# Recognition of Gll2364 by a helical minibinder

The target was the Gll2364 protein from Gloeobacter.

Target sequence: MVSSATASPAEQIVVQIAARLGIPQSVAVSAAGVAFQFLSRQLEAGTFDTLMERFPAARGWIEQALVTEKQKEESSFLGGMVGKVAGAVGGLGGVGAAAQLFARLGQVGVPADKLDNFVPTFSNVLQENLPADLFQVIKGKLPGI

Starting binder sequence: SSEEEAKVRAVLAILEDMSAEARDKLEKAENSGDDDDDEIEELREFLRILRRIARFLRRYVAN

All structures and binding outcomes described here were predicted by computation, not measured.

## Helix 2 around Glu39 and Glu45

The first variant, with alanine in place of the binder's Glu39, ranked about level with the starting design, which remained the baseline. This helix 2 glutamate had only grazed the target's Phe77, and alanine made no lasting contact, so there was apparently little to lose.

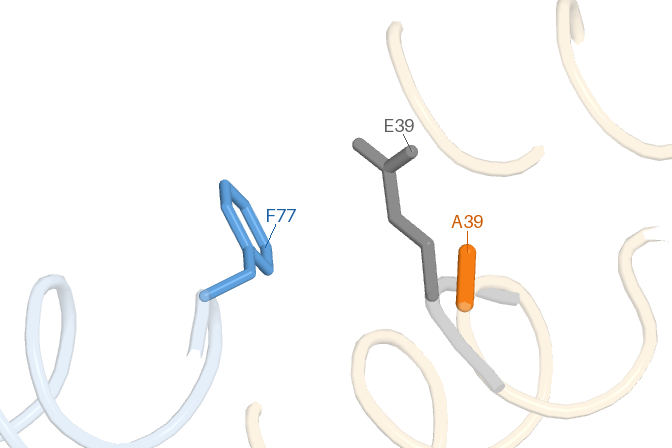
Alanine (orange) in place of Glu39 (gray), with the target's Phe77 (blue). These views use one predicted model apiece and draw its polar contacts as dashes; the text counts only contacts that most of the models share.

Proline in place of Glu45 ranked lower. The glutamate had rested against the target's Leu78 and hydrogen-bonded to the backbone of Ala112, whereas proline merely brushed both. The lost bond was a likely cause, and proline's tendency to disturb helices may have added to it.

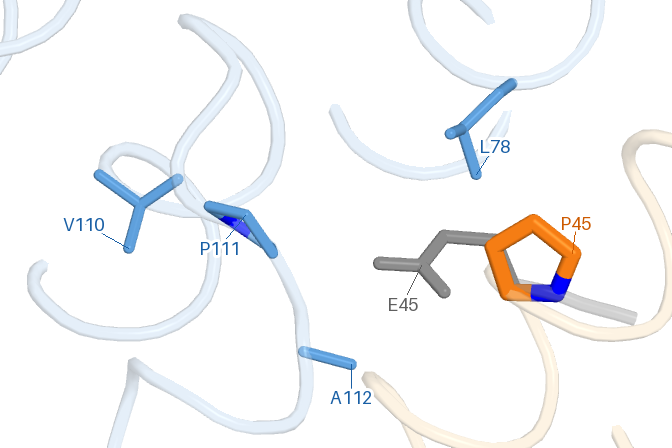
Proline in place of Glu45, with the target's Leu78, Pro111 and Ala112.

A variant combining methionine in place of Glu45 with lysine in place of Leu57 ranked far lower. It could not be placed reliably on the target, so its contacts were unknown. Methionine's side chain could not reproduce the glutamate's hydrogen bond, and lysine brought a charge to where leucine had met the target's nonpolar Val95 and Ala99. Either mutation, or both, could have been responsible.

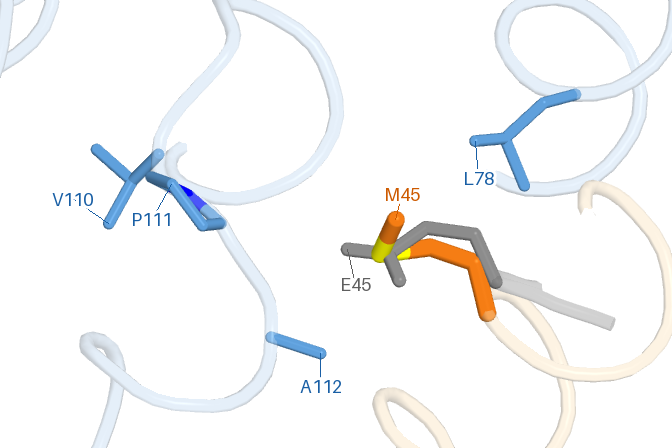
Methionine in place of Glu45, with the target's Leu78, Val110 and Ala112.

## The contact faces of both helices

With arginine in place of Val11 and valine in place of Met18, both in helix 1, the design ranked lower. Val11 had lain against the target's Val89 and Leu92; arginine kept Val89 and hydrogen-bonded to its backbone, but gave up Leu92. At position 18, the shorter valine retained the target's Val85 and lost Lys84. Reduced nonpolar coverage may have outweighed the new bond, though the mutations were not tested apart.

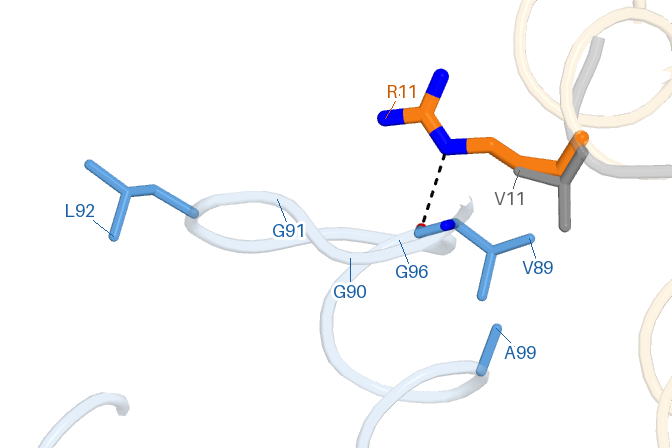
Arginine in place of Val11, with the target's Val89, Gly90 and Leu92.

Asparagine in place of Ile53 ranked far below the baseline. From helix 2, the isoleucine had fitted against the target's Ala99, Phe102 and Ala103, but the variant yielded no dependable bound arrangement. A polar amide is costly to strip of water, and these nonpolar side chains presumably offered little in return.

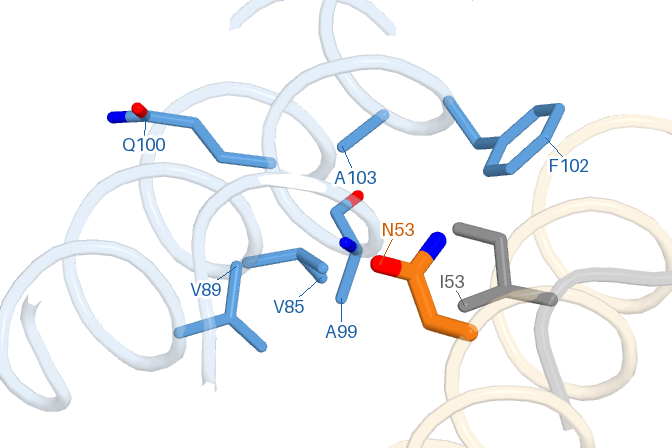
Asparagine in place of Ile53, with the target's Ala99, Phe102 and Ala103.

The variant carrying arginine in place of Glu45 ranked much lower. Arginine hydrogen-bonded to the target's backbone at Gly106 instead of Ala112. Nearby, the binder's Glu42 lost its bond to the backbone of target Leu78, and the binder's Ile49 lost contact with Ala112. The long, positive side chain seemed to unsettle an arrangement suited to a carboxylate, which can accept hydrogen bonds from backbone amides.

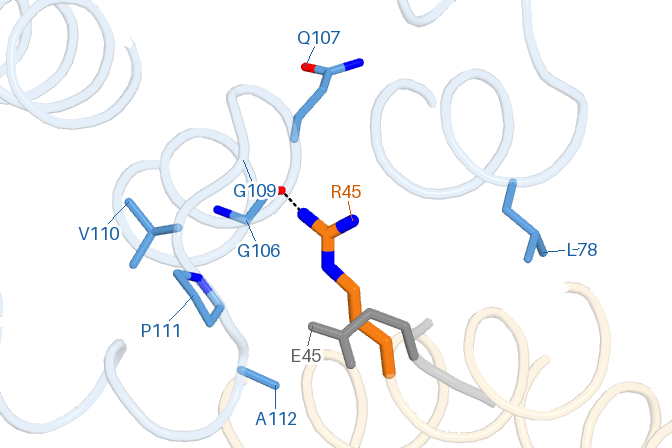
Arginine in place of Glu45, with the target's Leu78, Gly106 and Ala112.

Phenylalanine in place of Met18, together with arginine in place of Lys25, ranked higher and became the baseline. The ring kept methionine's contacts with the target's Lys84 and Val85 and added Ala88. Further along helix 1, arginine settled against the target's Phe77, which lysine had only skimmed. The binder's Arg52 also gained the target's Asp113, while Leu57 parted from target Ala99. Both new side chains offered broad, flat groups that plausibly covered the target better, but neither could be credited alone.

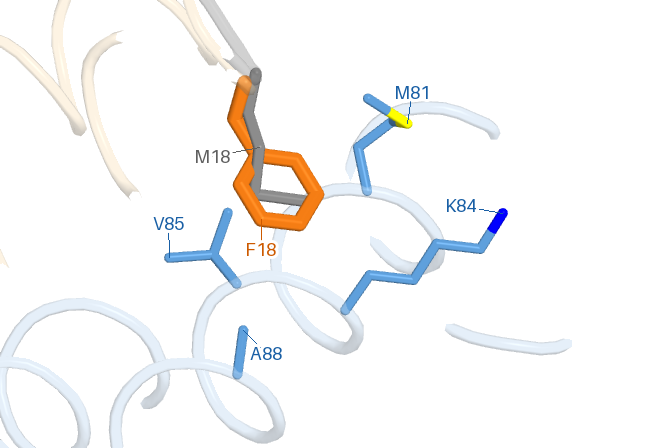
Phenylalanine in place of Met18, with the target's Met81, Lys84, Val85 and Ala88.

Alanine in place of Leu15 ranked lower than this new baseline. Leucine's faint contacts with the target's Val85 and Val89 disappeared, and the binder's Phe18 no longer reached target Ala88. Leu15 may have served mainly to position that ring, one helical turn away.

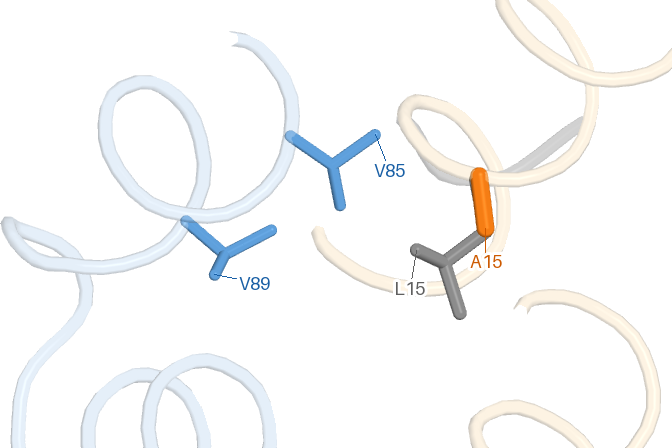
Alanine in place of Leu15, with the target's Val85 and Val89.

## The nonpolar stripe of helix 2

Pairing alanine in place of Leu43 with leucine in place of Phe46 lowered the ranking. Position 43 kept only a trace of its contact with the target's Phe77. Phe46 had spanned the target's Leu78, Met81, Val82 and Val85, whereas leucine reached just Phe77 and Met81. The binder's Phe18 also traded target Ala88 for Met81. Together, the smaller side chains probably filled this hydrophobic region less well.

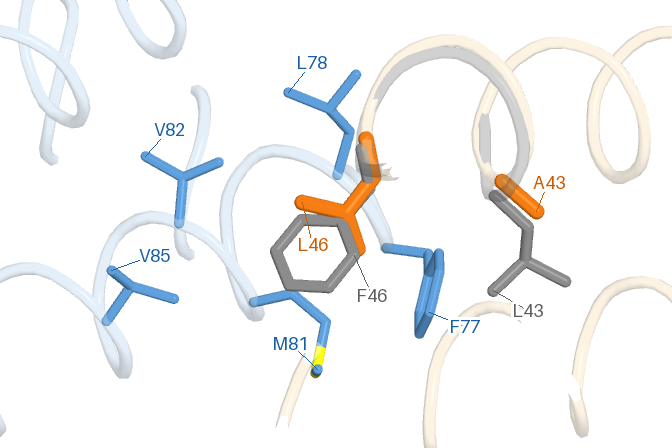
Leucine in place of Phe46 and alanine in place of Leu43, with the target's Phe77, Leu78, Met81, Val82 and Val85.

Histidine in place of Ile53 ranked lower. It kept the target's Ala99 but exchanged Phe102 and Ala103 for Val85, Val89 and Gln100. The binder shifted, and its Ile14 and Phe18 both lost the target's Ala88. As with asparagine, a polar side chain appeared a poor match for the site that isoleucine filled.

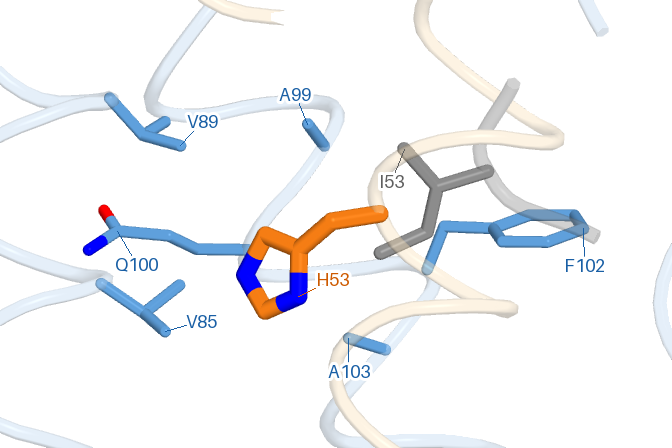
Histidine in place of Ile53, with the target's Val85, Val89, Ala99, Gln100, Phe102 and Ala103.

With valine in place of Phe56, the design ranked below the baseline. The ring had covered the target's Phe102 and the loop residues Pro143 and Gly144, of which valine retained only Phe102. It was probably too short to bridge helix and loop, and contacts gained by the binder's Arg52 and Leu57 did not compensate.

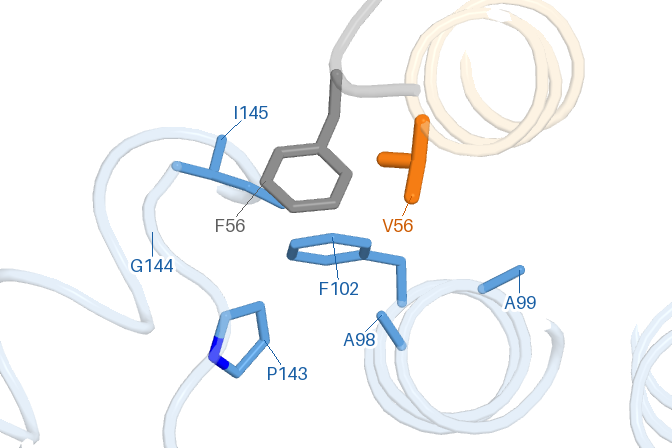
Valine in place of Phe56, with the target's Phe102, Pro143 and Gly144.

## The rim of the interface

Glutamine in place of Ala10 left the ranking essentially unchanged and was not kept. It gave helix 1 fuller contact with the target's loop residue Leu92, while the binder's Ile14 lost target Ala88. The changes may have offset each other.

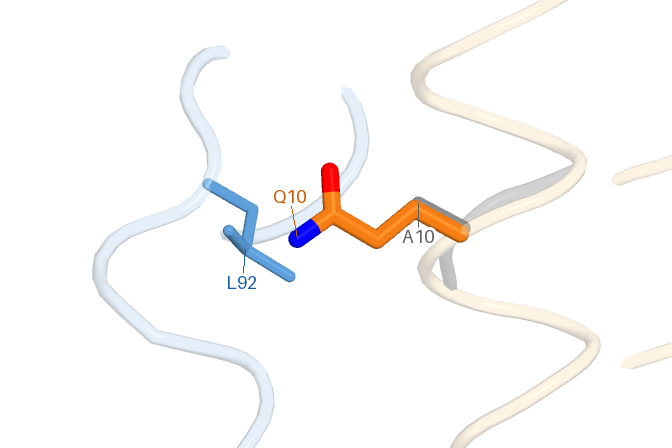
Glutamine in place of Ala10, with the target's Leu92.

A variant with phenylalanine in place of Ala10 and methionine in place of Glu45 ranked far lower. The ring, like alanine, scarcely met the target's Leu92. Methionine lost both the contact with target Leu78 and the backbone bond to Ala112, from which the binder's Ile49 also withdrew. This resembled the other replacements of Glu45, although a contribution from Phe10 could not be excluded.

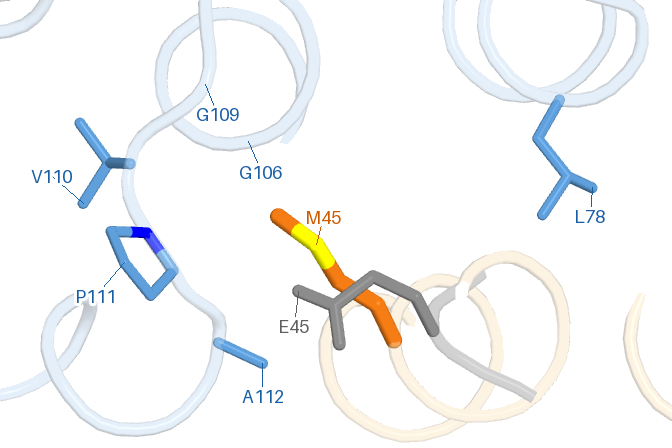
Methionine in place of Glu45, with the target's Leu78, Gly106 and Ala112.

Tyrosine in place of Arg48, in helix 2, ranked much lower. Arginine had made only glancing contact with the target's Ala112, while tyrosine lay against both Ala112 and Asp113. These contacts did not explain the drop; removing a positive charge near an aspartate was one possible cause.

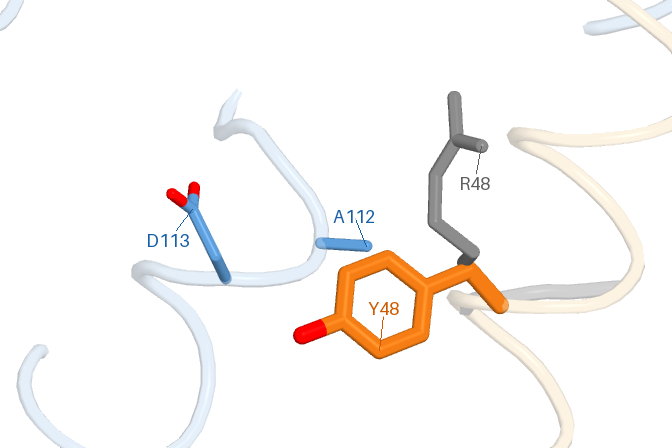
Tyrosine in place of Arg48, with the target's Ala112 and Asp113.

On its own, alanine in place of Leu43 ranked higher and was carried into the baseline. Alanine maintained contact with the target's Phe77, and the binder's Phe18 and Glu21 both gained the target's Met81. The smaller side chain may have let helix 1 settle more closely. This result also pointed to the loss of Phe46 as the liability in the earlier pairing.

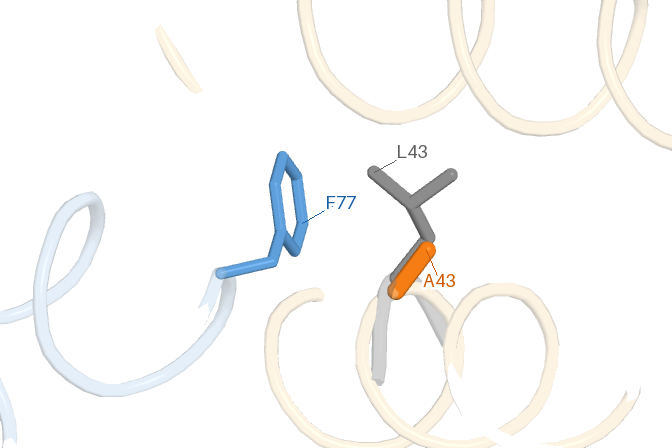
Alanine in place of Leu43, with the target's Phe77.

## Arg52 and its neighbors along helix 2

Alanine in place of Glu41 with phenylalanine in place of Arg52 ranked about the same, and the baseline stood. Position 41 had no persistent target contact in either form. Arg52 had touched the target's Ala112 and Asp113 and formed a salt bridge with Asp116; phenylalanine instead lay against Phe102, Leu115 and Asp116. The binder's Arg59 took over from Arg55 in pairing with that aspartate, so new nonpolar contact and a substitute salt bridge may have balanced the losses.

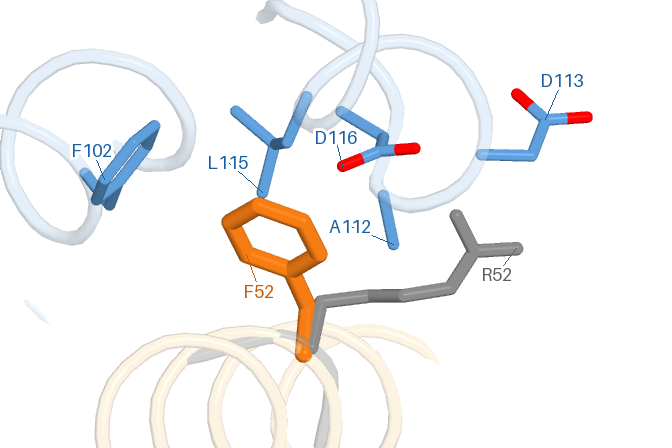
Phenylalanine in place of Arg52, with the target's Phe102, Leu115 and Asp116.

When threonine in place of Phe46 accompanied phenylalanine in place of Arg52, the variant ranked far lower. Threonine held the target's Leu78 but lost Met81, Val82 and Val85, and the binder's Glu42 lost its bond to the Leu78 backbone. Phe52 made the same contacts as in the preceding variant, which suggested that the small, polar threonine was the main cause. However, the salt bridge from the binder's Arg55 was also lost, this time without a substitute.

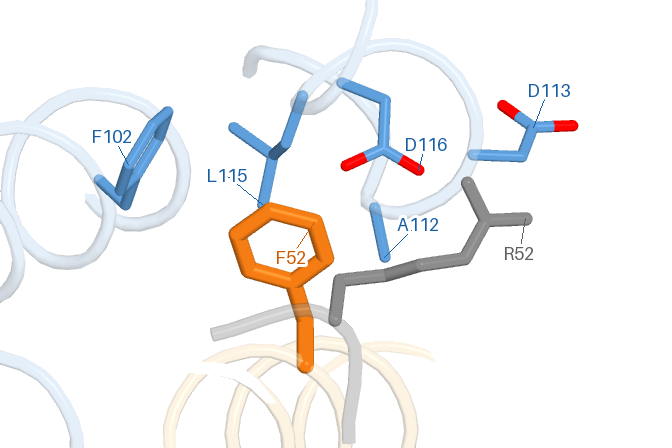
Phenylalanine in place of Arg52, with the target's Phe102, Ala112, Asp113, Leu115 and Asp116.

## The whole interface

The best design carried phenylalanine in place of Met18, arginine in place of Lys25 and alanine in place of Leu43. It ranked far higher than the starting design, and its interface was predicted with confidence.

Final binder sequence: SSEEEAKVRAVLAILEDFSAEARDRLEKAENSGDDDDDEIEEAREFLRILRRIARFLRRYVAN

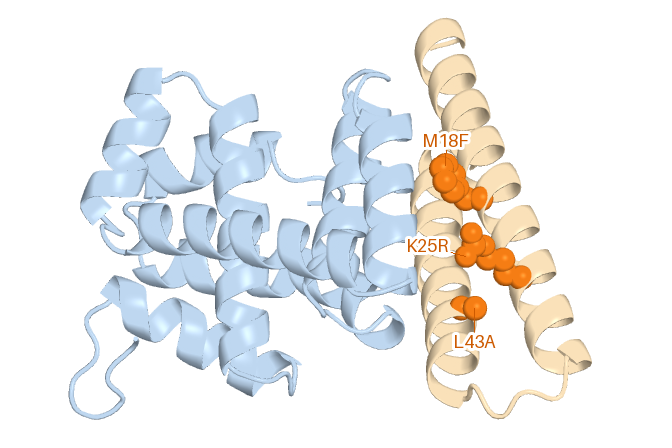
The final complex, with the target in pale blue, the binder in pale orange and the mutated side chains as orange spheres.

The predictions favored a nonpolar face spread over both binder helices. Helix 2 did best with phenylalanine at 46 against the target's Leu78 to Val85 stretch, isoleucine at 53 against Ala99, Phe102 and Ala103, and phenylalanine at 56 reaching the Pro143 loop. Helix 1 did best with Val11 and Leu15 retained and with Phe18 and Arg25 introduced together. At position 43, beside the target's Phe77, a small side chain was preferred.

Among polar contacts, the predictions favored glutamate at 45, which, like the binder's Glu42, hydrogen-bonded to the target's backbone. Arginines paired with the target's Asp116, although Arg52 appeared replaceable. The changes to avoid, by these predictions, were replacing Glu45, putting a polar residue at 53, shrinking the side chains at 15, 46 or 56, and placing tyrosine at 48.